Designing a nanobody against CutA

The target was CutA, a divalent-cation tolerance protein from Desulfurella. The site was a mostly helical surface where charged side chains lay beside a tyrosine and a patch of leucines.

Target sequence: MSDFVIILTTSDKKETLERIANYLVEQRLAACCQIIGLIESFYIYEGKFEHTDEYLCIIKTHSSLYNKVESAIKLLHNYKTPEIVEIDIQKLNLDYLKWMKEILNI

Starting nanobody (VHH): DVQLVESGGGLVQPGGSLRLSCVASGFDFGFSTLGWVRQAPGKGLEWVSDIFRSGKAFYADSVKGRFAISRDNAKNTLYLQMNRLKPEDTAVYYCARHSLEFLEKLALGEAIAGQGTQVTVSS

Here is the predicted structure of the unmutated complex.
């Protein structure tokens, strides 16, 4: 267990994720943010099957920063209830792990 | 001591232009994300624009295409060029350093420190 995590969030507005990524990296709340898109999202909302185009933001950070990252995402997100999911990173190559520690000041 | 001093407001006709300035001191301006917020009479604070350390700028939908944010790190000065002004742009404009505390205050509609500069758009 490396104590490093990936946090996922999505939005139908790429600009929202760009603003989140810029904020998190500049505040040293994330070592790296990557935006992938377009993606297709399929889900049921209010009894209806939805099919929407979105973007996915992949946030690499330390587990100790989760609460601050979650707070920032909620405050910057265009959704009222954004997806915010944490995934544990089991292994990292040593040089990348050292770099993440330096960037996050850990 | 952190200080942000806004200037450049005034009375202008619809369709006109103004350039706001914000002179900052007491923090590392070049390593900060900065932005503009505004408060119209009888309303809460509204986010207008941010500019990140990288120079990447973001805008509220209501001003996109009309306003341009910029910074001069050598002068510790943030600017907002406002074009094609409308009566709904009438507000006191504040510059602010972007932080988690600032974002929380903005979301709650709480007061932001600073004097602001009045912009009035009226025929």

Numbering runs sequentially along each chain and does not follow an antibody scheme. A script made every substitution in the binder, always working from the parent sequence, meaning the best design so far. All structures were modeled, and every statement about binding is a prediction drawn from them, not a measurement.

1. The first design combined F to N at position 52 with L to Y at position 103. F52 had rested against the target's R19, N22, Y23 and E26, and L103 against its Y23, L75 and L76. Predicted affinity fell sharply. No reliable binding arrangement emerged, possibly because nonpolar packing was disrupted, though neither substitution could be blamed individually.

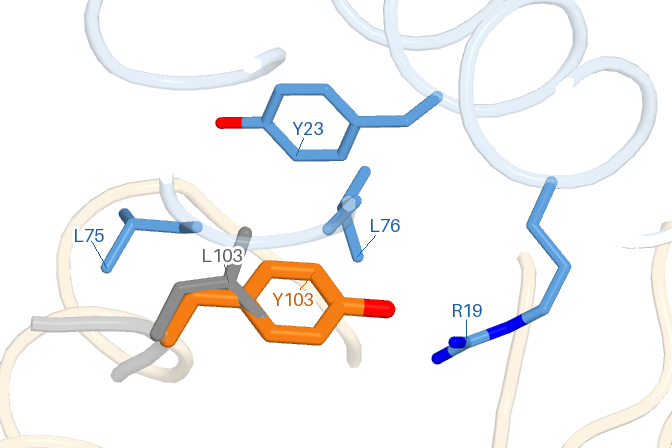
L to Y at position 103 is shown with the old side chain gray, the new one orange, and target R19, Y23, L75 and L76 blue. These views use one predicted model apiece and draw its polar contacts as dashes; the text goes by what most predictions agree on, which may be fewer bonds.

2. R to I at position 53 replaced an arginine whose backbone hydrogen-bonded to target E26. The substitution was predicted to be harmless, without improving on the parent sequence. Isoleucine kept that bond, which needs no particular side chain, and added packing against E26 that apparently counted for little.

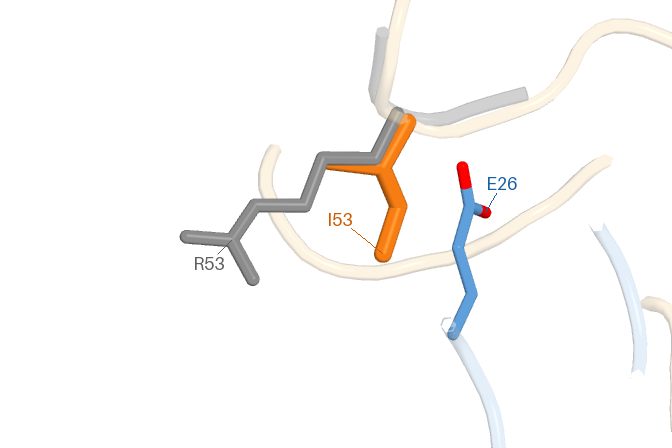
R to I at position 53 is shown beside target E26.

3. E to R at position 104 reversed the charge of a residue that only grazed target L75. Predicted affinity held steady, and the parent sequence stayed. Arginine also just brushed L75, while binder R53 gained packing against target E26. Position 104 was probably too peripheral for its charge to matter.

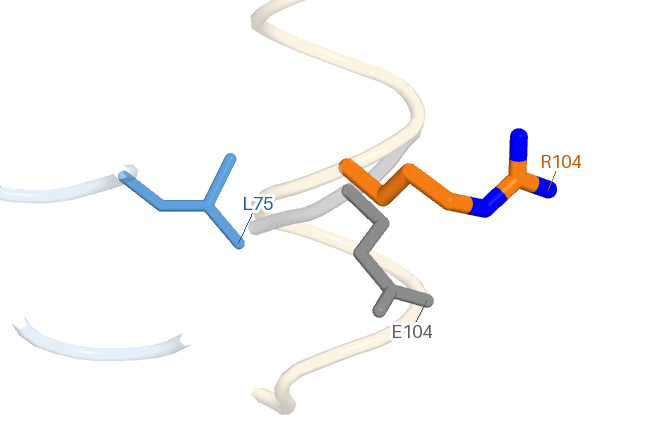
E to R at position 104 appears with target L75.

4. T to I at position 33 replaced a threonine that hydrogen-bonded to target E26. Predicted affinity rose, and this design became the parent sequence. Isoleucine lay against target Y23 and Q27, while binder R53 and L100 gained packing on target E26 and Y23, respectively. Covering the tyrosine with nonpolar surface seemed worth more than the lost hydrogen bond.

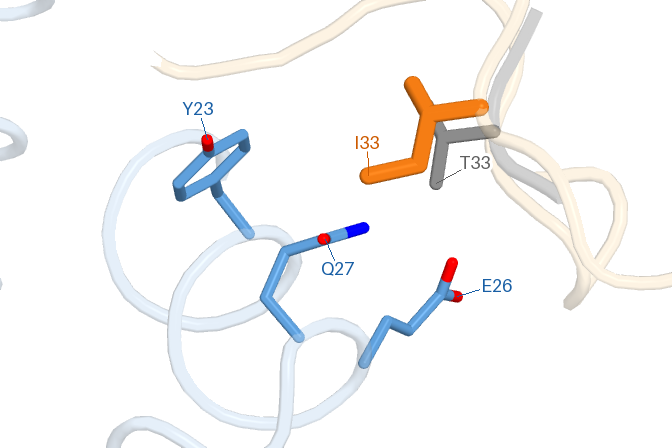
T to I at position 33 is drawn with target Y23, E26 and Q27.

5. F to Y at position 52 added a hydroxyl to the ring that touched target R19, N22, Y23 and E26. This was predicted to be harmful. Yet tyrosine kept those contacts and hydrogen-bonded to the R19 backbone, and binder S54 gained a hydrogen bond to target E26. The contacts did not explain the loss, although stripping water from the hydroxyl may have been costly.

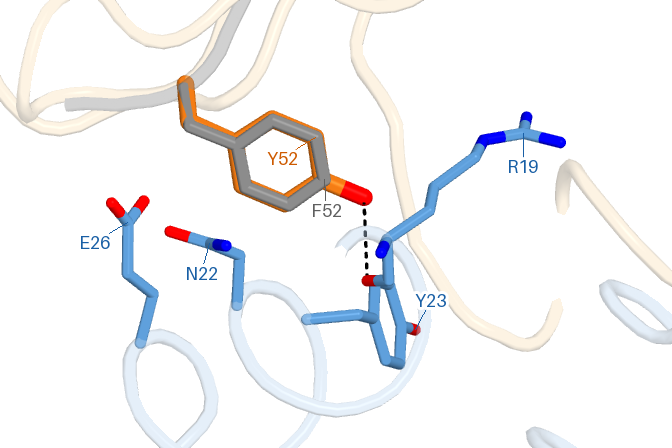
F to Y at position 52 is shown among target R19, N22, Y23 and E26.

6. R to I at position 53 came with K to R at position 56. R53 had packed against target E26 and bonded to it through the backbone, but sat near the target's similarly charged R28; K56 had scarcely reached target E18 and N22. The pair was predicted to be helpful, and both entered the parent sequence. I53 kept the E26 contacts, R56 formed a salt bridge with target E18, and binder S54 gained a hydrogen bond to E26. The bridge and relief of repulsion may both have contributed, but this design did not separate them.

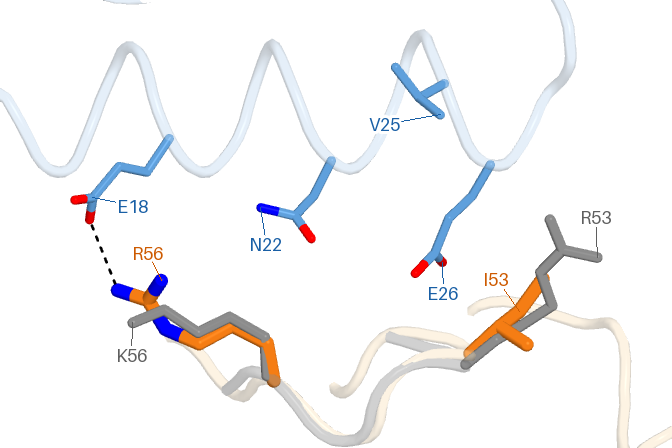
R to I at position 53 and K to R at position 56 appear with target E18, N22, V25 and E26.

7. L to F at position 103 enlarged a residue nestled against target Y23, L75 and L76. Predicted affinity hardly moved, so leucine stayed. Phenylalanine touched the two leucines but not Y23, and binder L100 lost contact with target K68. The patch apparently accepted either nonpolar side chain.

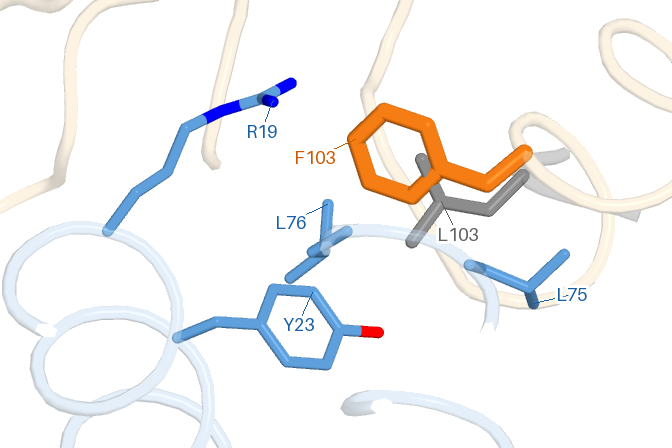
L to F at position 103 is drawn with target R19, Y23, L75 and L76.

8. I to T at position 33 restored the starting residue where isoleucine had contacted target Y23 and Q27. Predicted affinity fell steeply. Threonine regained its hydrogen bond to target E26, but binder S54 lost its own, and binder L100 stopped packing against target Y23. Isoleucine therefore seemed to support neighboring contacts too.

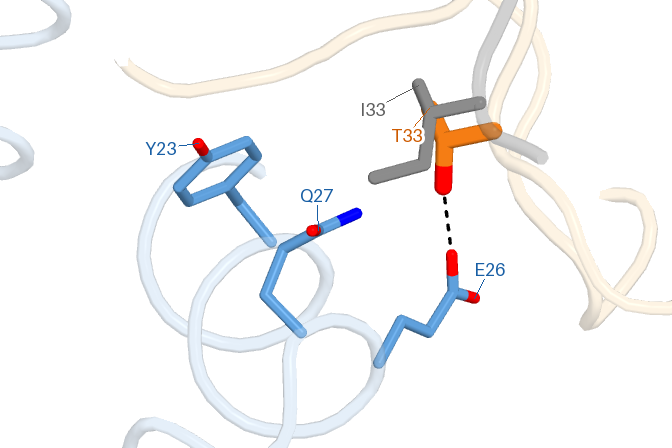
I to T at position 33 appears with target Y23, E26 and Q27.

9. F to E at position 58 replaced a ring lying across target E15, E18 and R19. The substitution was predicted to be very harmful. The complex could not be modeled with confidence; plausibly, the ring's packing was lost and the target's glutamates repelled the new charge.

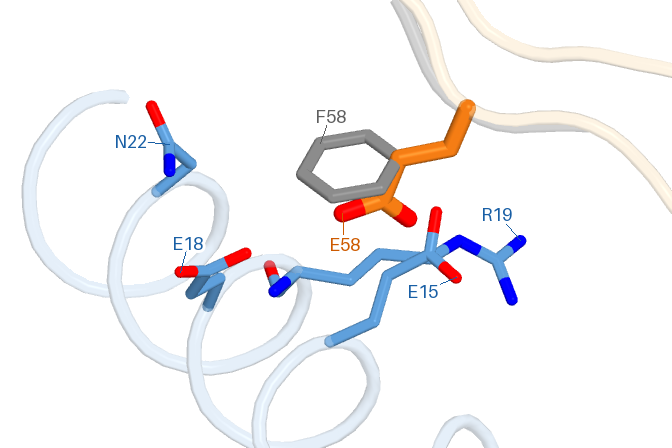
F to E at position 58 is overlaid on the earlier design's pose, with target E15, E18, R19 and N22.

10. F to L at position 58 put a smaller nonpolar residue where the ring had met target E15, E18 and R19. Predicted affinity fell a long way, and no dependable pose was found. Since leucine carries no charge, the result suggested that the ring's size or flat shape mattered in itself.

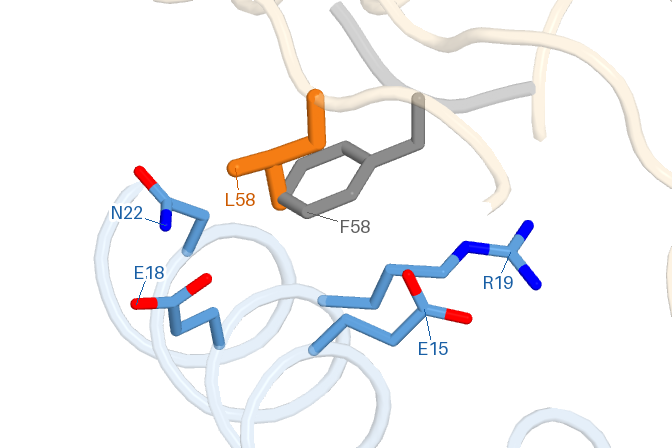
F to L at position 58 is shown with target E15, E18, R19 and N22.

11. D to Y at position 50 exchanged an aspartate, salt-bridged to target R19, for a neutral aromatic residue. This was predicted to be severely harmful, leaving the binder's placement uncertain. Loss of the charge pair, added bulk, or both could have been responsible.

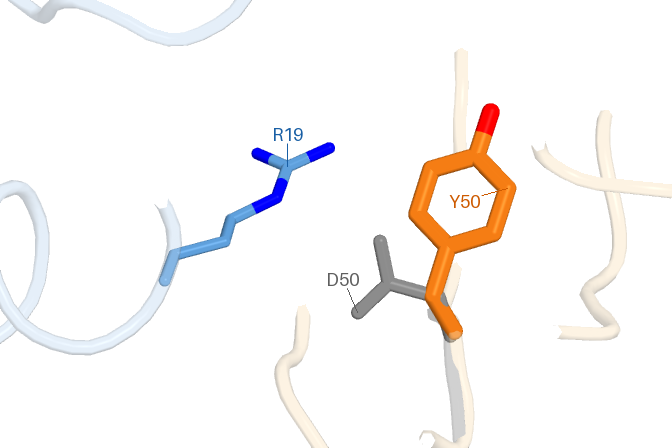
D to Y at position 50 appears beside target R19.

12. F to M at position 52 was paired with R to K at position 56. F52 had covered target R19, N22, Y23 and E26, and R56 had bridged to target E18. Predicted affinity fell. Methionine retained only N22 and E26, lysine merely skimmed N22, and binder L100 lost its packing against target Y23. Reduced packing and the missing salt bridge were both plausible causes.

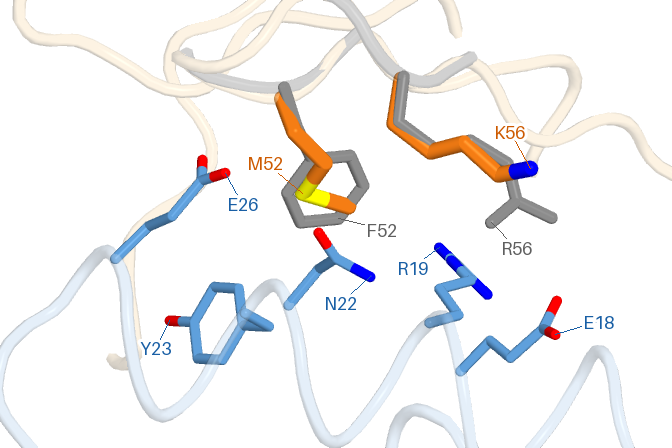
F to M at position 52 and R to K at position 56 appear with target E18, R19, N22, Y23 and E26.

13. I to F at position 33 introduced a ring where isoleucine had touched target Y23 and Q27. The change was predicted to be harmful. Phenylalanine kept only Y23, and binder L100 lost contact with target S71. Together with the threonine designs, this suggested that the position needed both nonpolar character and a compact shape.

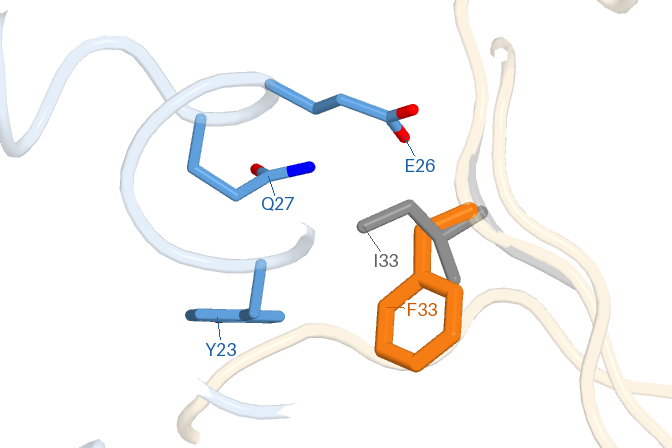
I to F at position 33 is drawn with target Y23, E26 and Q27.

14. S to A at position 99 removed the hydroxyl from a residue in faint contact with target Y23. Predicted affinity fell. Alanine touched Y23 just as lightly, so the contacts offered no explanation.

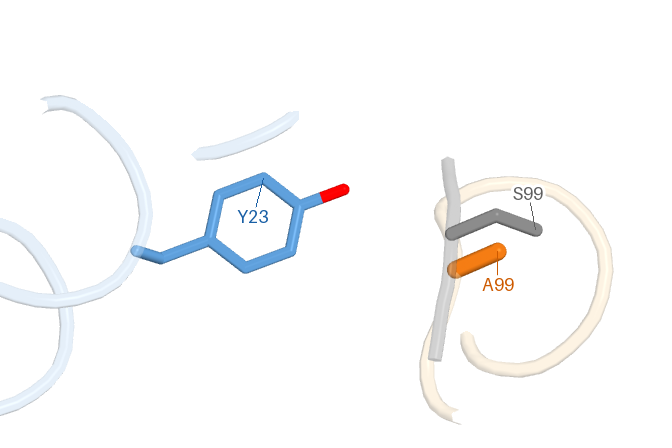
S to A at position 99 is shown beside target Y23.

15. E to Q at position 110 neutralized a residue with no lasting target contact. The substitution was predicted to be harmless but was not carried forward. Glutamine also stayed clear of the target, which probably explained the indifference.

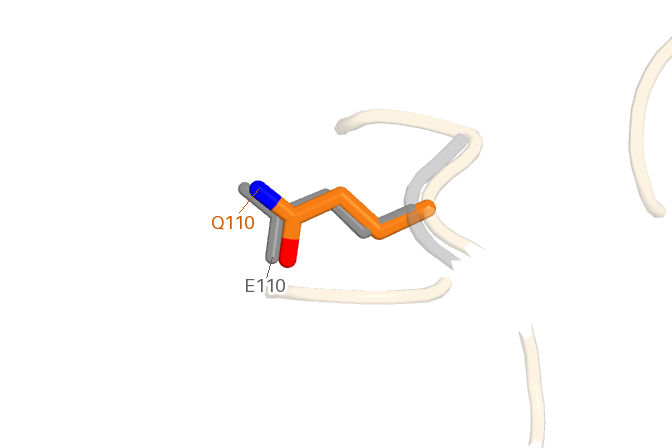
E to Q at position 110 is shown with no target residue near enough to draw.

16. F to E at position 52 placed a carboxylate where the ring had met target R19, N22, Y23 and E26. A large fall in predicted affinity followed, with no trustworthy model of the complex. Lost packing and repulsion from E26 were likely factors. Every replacement tried here was consistent with a preference for a plain aromatic ring.

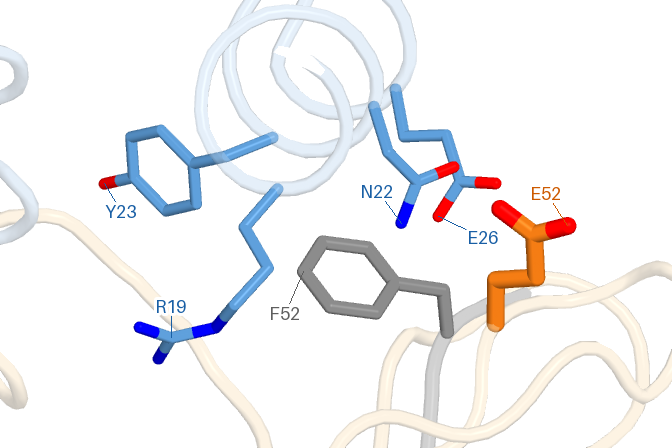
F to E at position 52 appears among target R19, N22, Y23 and E26.

17. I to L at position 53 moved the branch point of a residue that met target E26 through packing and a backbone hydrogen bond. This was predicted to be harmful. Leucine preserved both contacts, but binder S54 lost its hydrogen bond to E26. Side-chain shape may have influenced how the loop presented that serine.

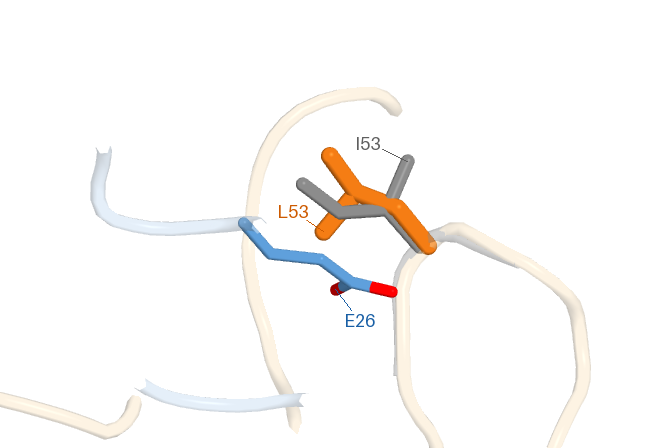
I to L at position 53 is drawn beside target E26.

18. F to R at position 58 set a positive charge where phenylalanine had lain over target E15, E18 and R19. Predicted affinity fell drastically, and the binder could not be placed reliably. Although arginine might have paired with the glutamates, acidic, aliphatic and basic replacements had all fared badly, pointing to a need for the ring.

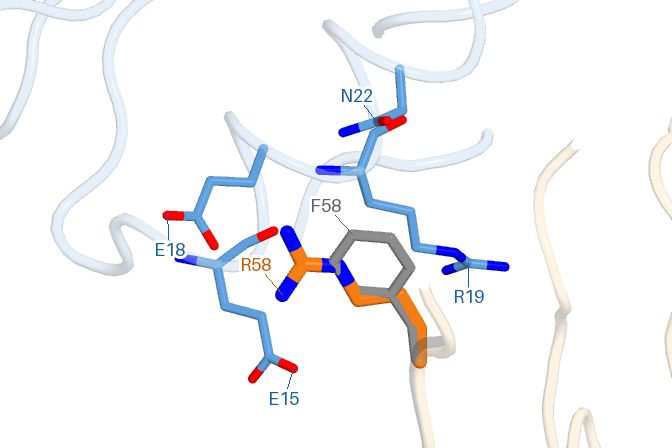
F to R at position 58 is overlaid on the earlier design's pose, with target E15, E18, R19 and N22.

19. F to Q at position 31 put a polar side chain in place of a ring that made no persistent target contact. Predicted affinity rose, and the substitution was kept. Glutamine made no stable contact either, so the interface did not explain the gain; an indirect effect on the loop was possible.

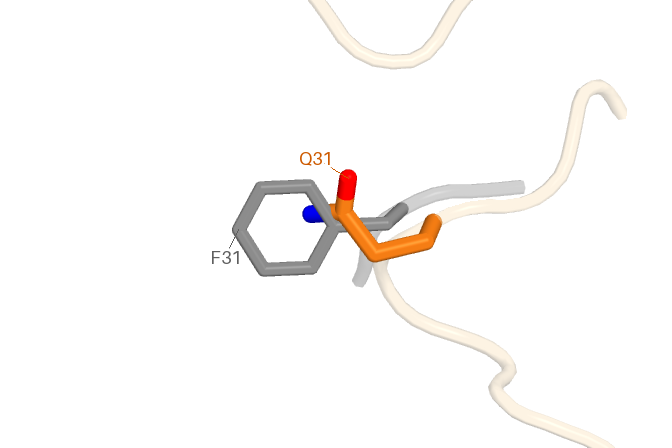
F to Q at position 31 is shown with no target residue close enough to include.

Design 19 was the best overall, with predicted affinity far above that of the starting nanobody and a confidently modeled interface. It carried F to Q at position 31, T to I at position 33, R to I at position 53 and K to R at position 56.

Final sequence: DVQLVESGGGLVQPGGSLRLSCVASGFDFGQSILGWVRQAPGKGLEWVSDIFISGRAFYADSVKGRFAISRDNAKNTLYLQMNRLKPEDTAVYYCARHSLEFLEKLALGEAIAGQGTQVTVSS

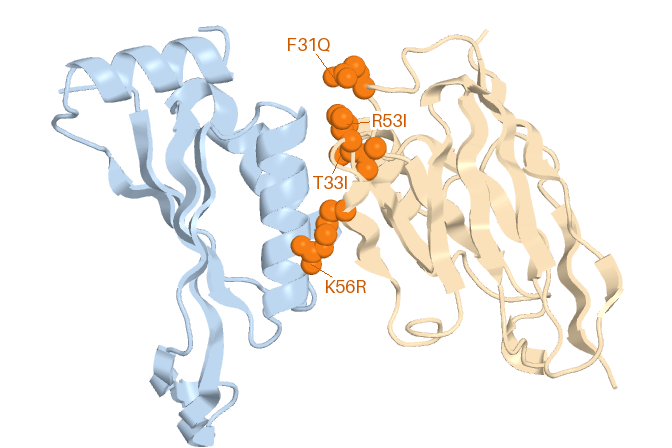
The final complex is shown with the target pale blue, the binder pale orange, and side chains that differ from the start as orange spheres.

Against this target, the predictions favored a binder with phenylalanines at positions 52 and 58, lying along the target helix from E15 to E26, and a compact nonpolar isoleucine at position 33 against target Y23 and Q27. They also favored complementary charges, with binder D50 facing target R19 and, on evidence from paired substitutions only, binder R56 facing target E18. Binder I53 and S54 held target E26, while leucine or phenylalanine at position 103 covered target L75 and L76. Binder W47, D61, K64 and L100 also made contacts but were never varied.

The predictions argued against replacing either interface phenylalanine, even with tyrosine at position 52, and against tyrosine at 50, threonine or phenylalanine at 33, and leucine at 53. They tolerated the charge changes tried at positions 104 and 110, and preferred glutamine at 31 and serine at 99 for reasons the contacts did not reveal.